# A minibinder against an IrrE N-terminal-like domain

The target was a bacterial protein containing an IrrE N-terminal-like domain: MYSHLEDYIYELYTKIGITKPSDMDMYLIAKLLGVVISYRKRPFRTEKEIVIDKGTIRSEWMMFGHEICHYLRHVGIQLAMNKLFIDLQEYQADYFSYHFCVPTFMLDKLEINCAEDIIKHFDVDYEFALRRLEMYENKQYTRSVSF

The starting binder had 94 residues: MSKVEKFKEVIFFLLEKVVKKTGRGEEEYKEIKEAFEDVEEPSEELQKLMVKSLVFLDAMGLGDVGMELLEALANDELSKEEIKEILKEALKKQ

Backbone model:
Amino acid sequence: MYSHLEDYIYELYTKIGITKPSDMDMYLIAKLLGVVISYRKRPFRTEKEIVIDKGTIRSEWMMFGHEICHYLRHVGIQLAMNKLFIDLQEYQADYFSYHFCVPTFMLDKLEINCAEDIIKHFDVDYEFALRRLEMYENKQYTRSVSF
Amino acid sequence: MSKVEKFKEVIFFLLEKVVKKTGRGEEEYKEIKEAFEDVEEPSEELQKLMVKSLVFLDAMGLGDVGMELLEALANDELSKEEIKEILKEALKKQ
């Protein structure tokens, strides 16, 4: 019943022992994925560096989810070598971040009725949570319609 | 056929099928289709329209299908038969 992305996220997290929202800590996850979080771009270093802006725990988590997509998936996506397709790549990274930061398999185990229920369990802001809830609910509707 | 043309063909096929099965989004589909009819080359407008199509798919709960198609396009794996198989598999998982 899961999409390829949802299966990927489930396998990624379960392999590193992250199974519920309380297990989710950005620094722990970065360590377990073998990446280093940096708040300043540096010339030359291990290609395993994720650069984010300093901020709140929630803002950093959402940025990490976006940036980690480019790291985990960007090698397989070379849609545009020119700048006209940058927005598509950023859309992909945002789409990924909604599922990475708020995994479907964790939502399935919770009673989620509103965006505040997501904010309660996950380090995301209201707008992000509202969008994630919309994605989650829309998928449930489409599953009820035969294709 | 260019990568843009392949994406356009696949997206229209999927959007039409979604509208027919759900009875939703017909007006949005028509707007997207009309906008794409005039665009044949990479442009800022085409990029906006491609993103708008992905947003439409996501609103219908098919955002993952849209992402899979984007990945297939990036990997240059888009014959019509391959596209139909990708759609069939992705829609089955929904």

The site was largely helical. Binder helices 3 and 4 lay across the target's Leu84, Phe85, Leu88, Tyr91 and Tyr95, with charged residues nearby, while helix 1 reached the target's tail at Phe147. All structures and binding outcomes here were computed, not measured.

## Trial 1: Val51 and Asp64

Val51 was changed to Tyr and Asp64 to Ile. The valine had rested against target Leu88 and Tyr91; the aspartate had hydrogen-bonded to target Ser3 and Tyr95 and paired with Lys139.

Relative to the starting design, predicted affinity fell sharply, and the binder could not be placed reliably. Crowding by tyrosine or the loss of aspartate's polar bonds could have been responsible.

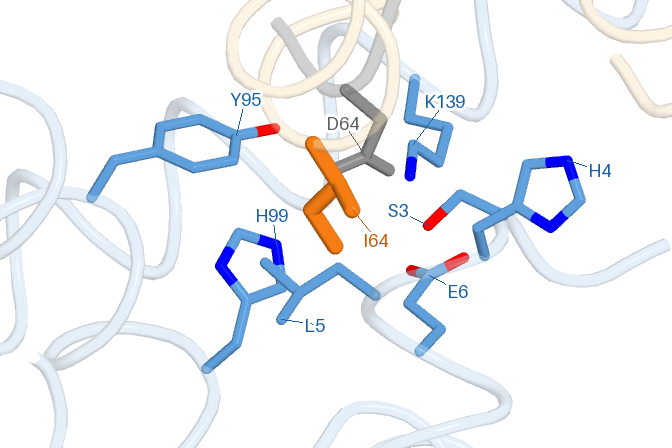
Asp64 to Ile, overlaid on the earlier pose near target Ser3, Tyr95 and Lys139, with the old side chain gray, the new orange and the target blue. The close-ups each come from a single predicted structure, whose polar contacts are dashed; only those that persist from model to model count as bonds in the text.

## Trial 2: Lys17, Pro42, Asp58 and Leu62

Lys17 became Arg, Pro42 Ile, Asp58 Tyr and Leu62 Ser. Lys17 had no steady partner and Pro42 grazed target Leu84. Asp58 had formed a salt bridge with target Arg131, and Leu62 had touched target Thr142.

Predicted binding was weaker than the working design's, with an uncertain pose. Losing the bridge or leucine's nonpolar surface may have mattered.

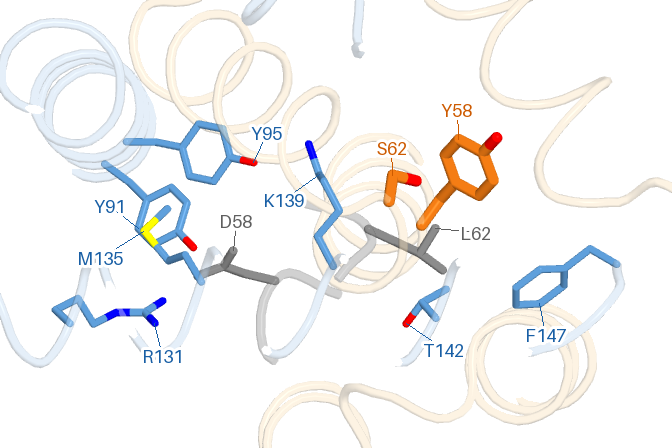
Asp58 to Tyr and Leu62 to Ser, overlaid on the earlier pose near target Arg131 and Thr142.

## Trial 3: Ser43, Asp58, Glu71 and Lys93

Ser43 became Asp, Asp58 Leu, Glu71 Tyr and Lys93 Val. Ser43 had brushed target Leu84, and Lys93 had no steady contact. Asp58 and Glu71 had paired with target Arg131 and Arg73, respectively.

The complex showed impaired predicted binding and no dependable arrangement. Leaving both arginines without acidic partners was a plausible cause.

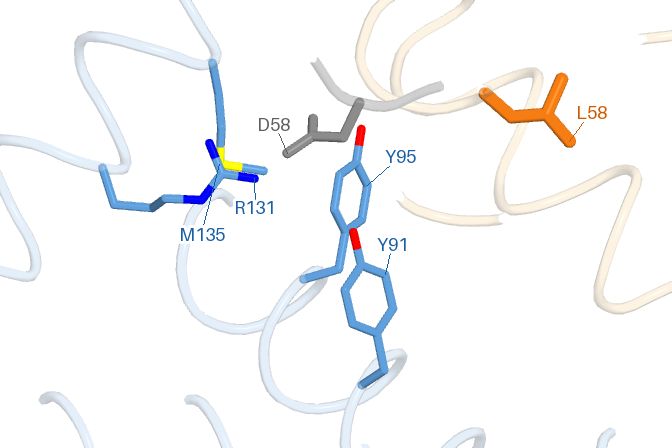
Asp58 to Leu, overlaid on the earlier pose near target Tyr95 and Arg131.

## Trial 4: Asp64

Asp64, the partner of target Ser3, Tyr95 and Lys139, was changed to Glu.

This lowered predicted affinity and left the pose unresolved. The charge was conserved, so the extra methylene probably displaced the carboxylate from its partners, perhaps toward the like charge of target Glu6.

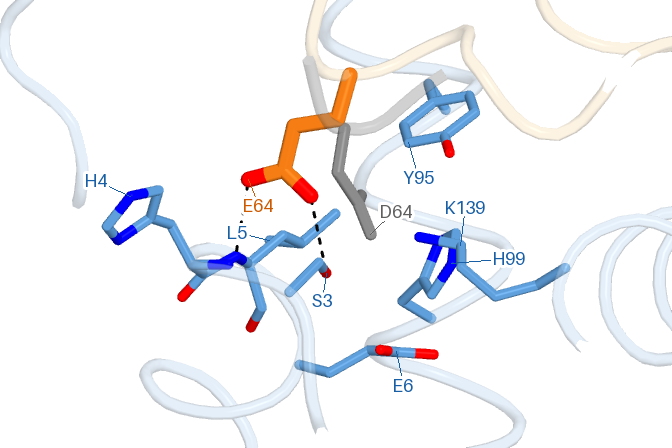
Asp64 to Glu, with target Ser3, Glu6, Tyr95 and Lys139.

## Trial 5: Gln47

Gln47 in helix 3 was changed to Val. It had hydrogen-bonded to the target backbone from Leu84 to Asp87, and to Asp87's side chain.

Predicted binding was much stronger, and the variant became the working design. Valine gave up those bonds but nestled against target Leu84, Phe85 and Leu88, while binder Pro42 closed on Leu84. This greasy patch apparently suited a compact hydrocarbon better than an amide, which is costly to strip of water.

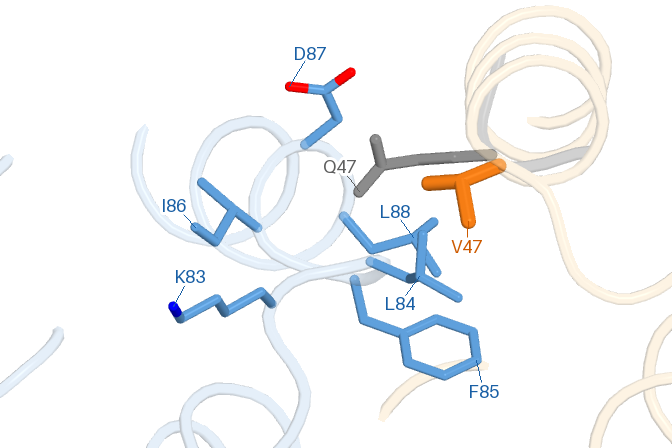
Gln47 to Val, with target Leu84, Phe85, Asp87 and Leu88.

## Trial 6: Met60

Met60, whose backbone had hydrogen-bonded to target Thr142, was changed to Tyr.

The complex showed severely impaired predicted binding. Tyrosine found no lasting partner, and binder Val51 and Asp58 lost contact with target Tyr91 and Met135, respectively. The rigid ring may have shifted helix 3.

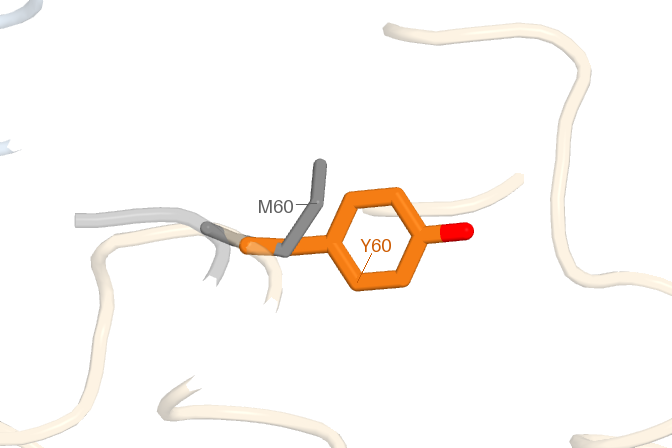
Met60 to Tyr, with no target residue near enough to draw.

## Trial 7: Glu71

Glu71 was changed to Met. It had paired with target Arg73 and lain against Val75.

Predicted affinity dropped steeply, and no reliable pose emerged. Methionine offered similar reach without charge, suggesting, as Trial 3 had, that the salt bridge mattered.

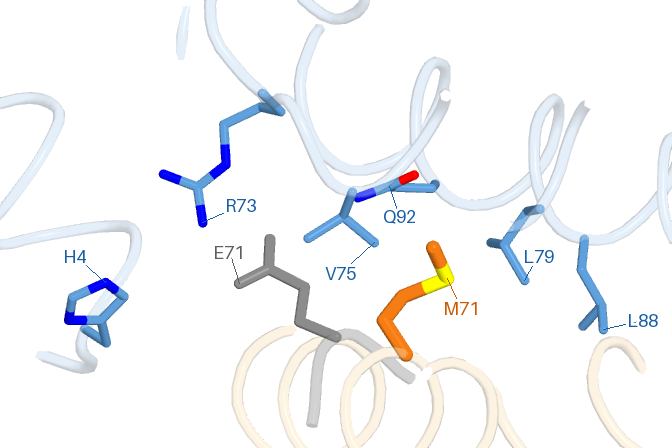
Glu71 to Met, overlaid on the earlier pose near target Arg73 and Val75.

## Trial 8: Val47, Met50, Gly61 and Asp64

Val47 and Met50 became Gln, Gly61 Asn and Asp64 Glu. The first two had covered target Phe85 and Leu88, Gly61 had skimmed target Asn138, Lys139 and Thr142, and Asp64 had paired with Lys139.

Modelled binding was far weaker, with the binder's placement uncertain. Gln47 and Glu64 had each been unfavorable before, so little could be inferred about the other changes.

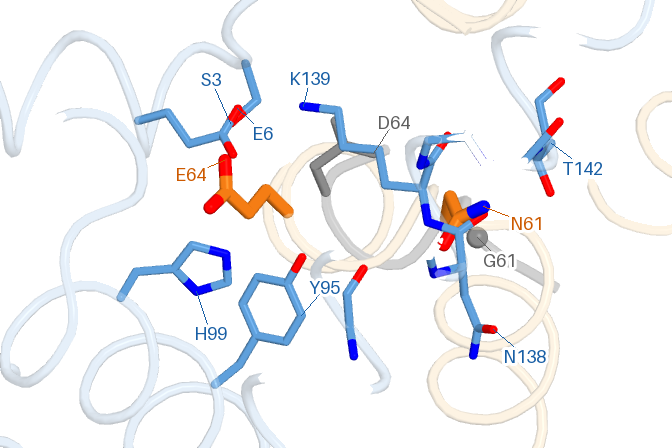
Asp64 to Glu and Gly61 to Asn, overlaid on the earlier pose near target Tyr95, Asn138 and Lys139.

## Trial 9: Lys21, Met50, Leu62 and Ala90

Lys21 and Met50 became Leu, Leu62 Phe and Ala90 His. On the target, Lys21 had touched Ser146 and Phe147, Met50 Phe85 and Leu88, and Leu62 Thr142; Ala90's backbone had bonded to Arg143.

Predicted binding was badly impaired and the pose indeterminate. Larger rings may have crowded the target's tail, but no single change could be blamed.

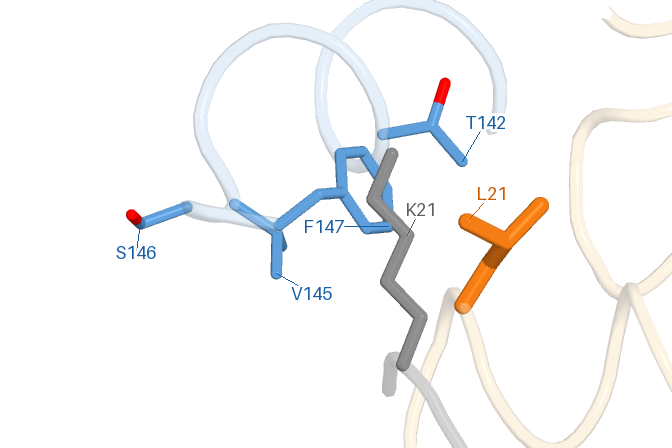
Lys21 to Leu, with target Val145, Ser146 and Phe147.

## Trial 10: Leu70

Leu70 in helix 4 was changed to Ile. It had fitted against target Leu79, Leu88 and Gln92.

Predicted affinity fell markedly. Of these partners isoleucine kept only Leu88, which binder Val47 ceased to touch. Branching nearer the backbone probably spoiled the fit despite identical size.

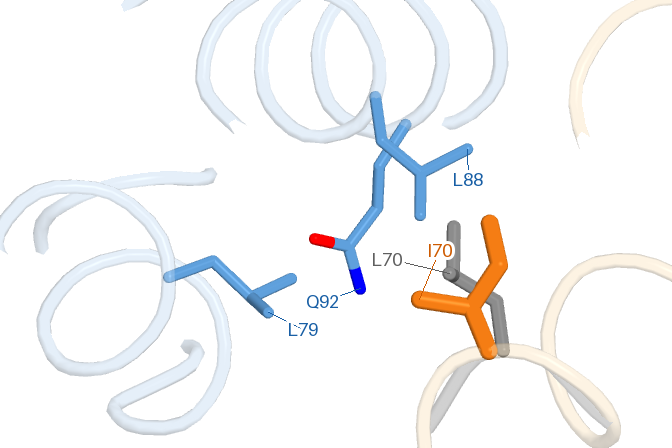
Leu70 to Ile, with target Leu79, Leu88 and Gln92.

## Trial 11: Leu70

The same leucine, beside target Leu79, Leu88 and Gln92, was changed to His.

Predicted binding was much weaker than the working design's, and no trustworthy pose resulted. A flat, polar ring was presumably a poor match for the target's leucines.

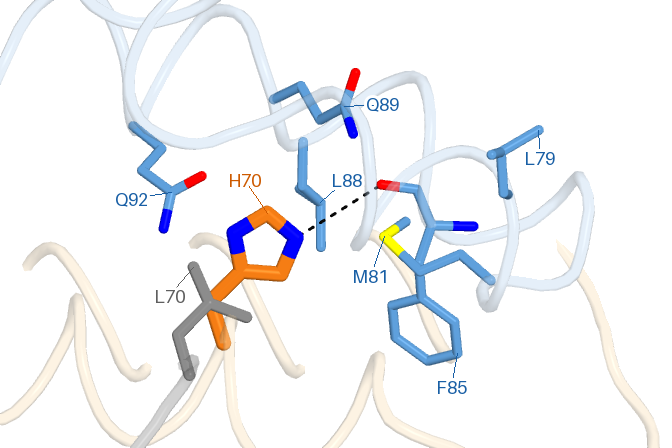
Leu70 to His, with target Leu79, Leu88 and Gln92.

## Trial 12: Val51 and Ala74

Val51 became Leu and Ala74 Gly. Valine had contacted target Asp87, Leu88 and Tyr91, and alanine target Val75 and Leu79.

The complex showed greatly impaired predicted binding. Leucine kept valine's partners, whereas glycine only skimmed the surface. Losing alanine's methyl group, and with it some helix stability, was the likelier explanation, though it was not isolated.

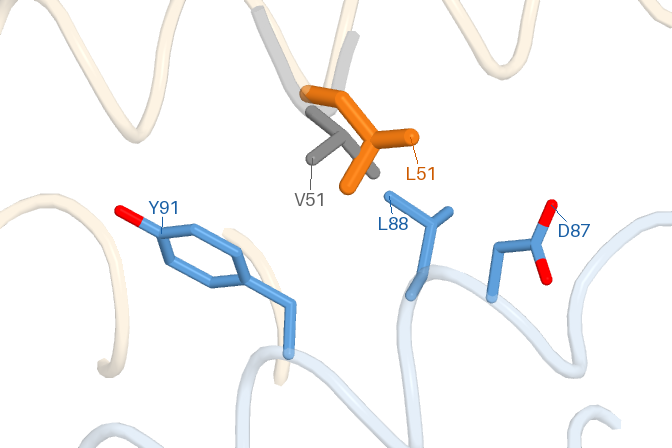
Val51 to Leu, with target Asp87, Leu88 and Tyr91.

## Trial 13: Glu68 and Asp76

Glu68 became Asp and Asp76 Pro. The glutamate had leaned on target His4, while Asp76 sat in a loop without a steady partner.

Predicted affinity rose, and both changes entered the working design. Asp68 still touched target His4, and Pro76 made no stable contact. Elsewhere, binder Asp64 gained a hydrogen bond to target Ser3 and binder Thr22 met target Val145. Proline may have stiffened the loop, but the contacts did not clearly explain the gain.

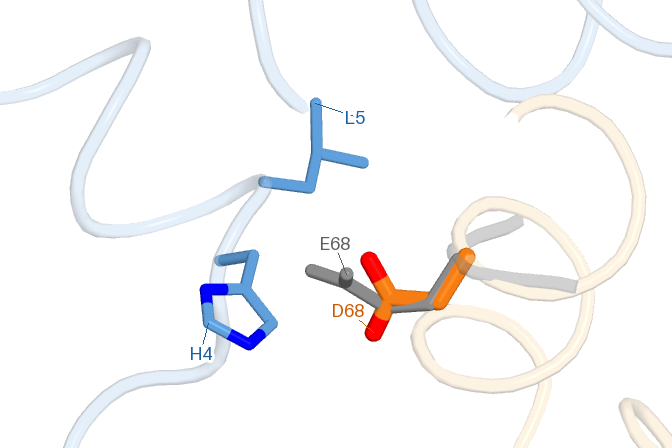
Glu68 to Asp, with target His4 and Leu5.

## Trial 14: Leu62 and Leu70

Leu62 became Arg and Leu70 Tyr. The former had touched target Thr142, the latter target Leu88 and Gln92.

Modelled binding was far weaker. Those contacts persisted, but arginine brought positive charge near target Lys139, and binder Asp64 lost a hydrogen bond to target Tyr95. Repulsion, tyrosine's bulk or both may have disturbed helix 4.

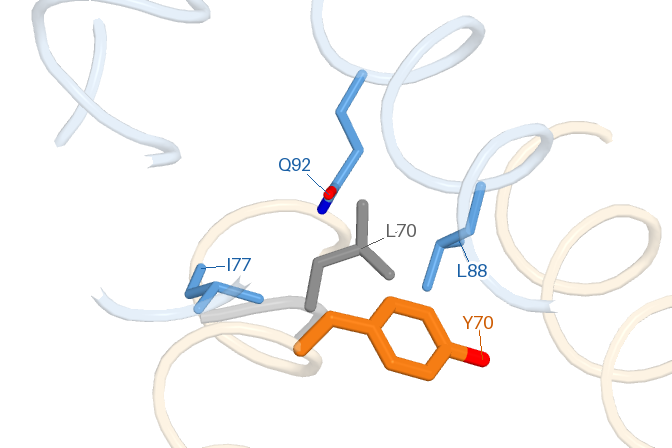
Leu70 to Tyr, with target Ile77, Leu88 and Gln92.

## Trial 15: Lys93

Lys93 was changed to Arg. By now it lay along the target's N-terminus, bonding to Tyr2's backbone and pairing with Asp7.

Predicted binding was essentially unchanged, and lysine was retained. Arginine preserved these interactions and added a hydrogen bond to target His4, suggesting that either long, positive side chain served.

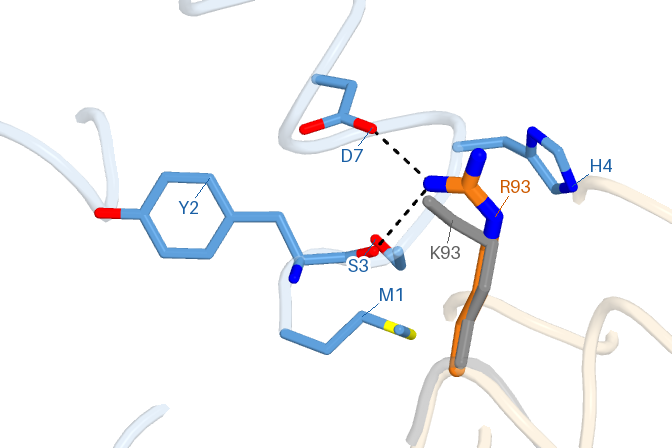
Lys93 to Arg, with target Tyr2, His4 and Asp7.

## Trial 16: Lys3, Pro42, Val51 and Val55

Lys3 became Leu, Pro42 Val, Val51 Leu and Val55 Lys. Lys3 had no steady contact, Pro42 had grazed target Leu84, and both valines had touched target Tyr91.

Predicted affinity rose, and all four changes were kept. Val42 met target Phe85, Leu51 spanned target Leu88 and Tyr91, and Lys55 lay against Tyr91; Leu3 found no partner. Fuller coverage of the nonpolar patch probably helped, although credit could not be divided.

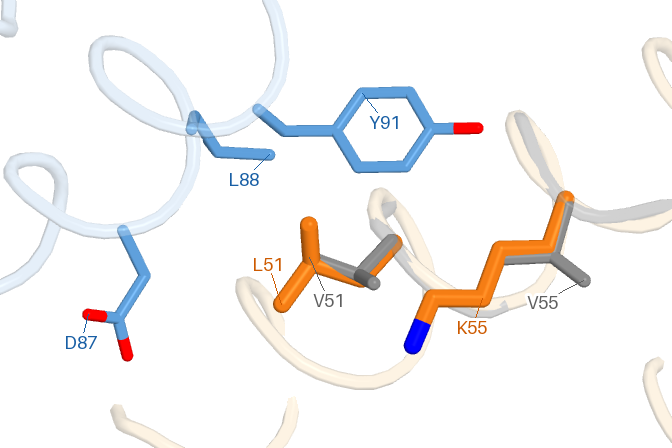
Val51 to Leu and Val55 to Lys, with target Asp87, Leu88 and Tyr91.

## The final design

The best design combined the changes of Trials 5, 13 and 16, and was predicted to bind far better than the start, with a confidently modelled interface: MSLVEKFKEVIFFLLEKVVKKTGRGEEEYKEIKEAFEDVEEVSEELVKLMLKSLKFLDAMGLGDVGMDLLEALANPELSKEEIKEILKEALKKQ

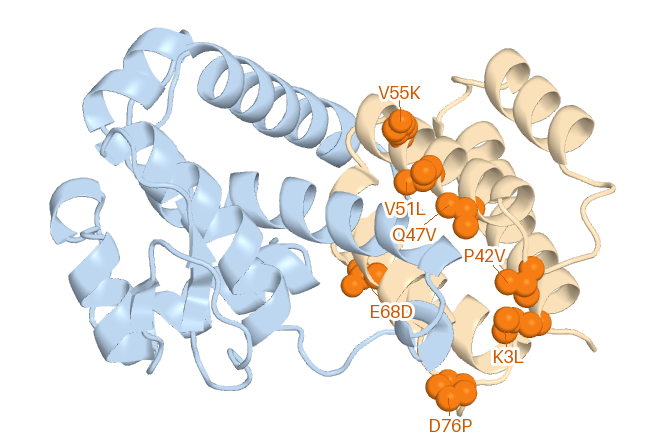
The final complex, with the target pale blue, the binder pale orange and side chains differing from the start as orange spheres.

## What the target asks of a binder

The predictions favored aliphatic side chains over the target's Leu84, Phe85, Leu88 and Tyr91. The clearest cases were valine at binder position 47 and leucine at 70, where isoleucine and histidine both fared poorly. Val42 and Leu51 extended this cover, though they were only tested alongside other changes.

Around the patch, the predictions favored well-placed charges: a short aspartate at binder position 64 for target Ser3, Tyr95 and Lys139, glutamate at 71 for target Arg73, and lysine or arginine at 93 for target Asp7. Less directly, they supported binder Asp58 opposite target Arg131.

They disfavored lengthening binder Asp64, neutralizing Glu71 and putting tyrosine at position 60. On evidence from combined changes only, they also argued against glycine at binder position 74 and positive charge beside target Lys139.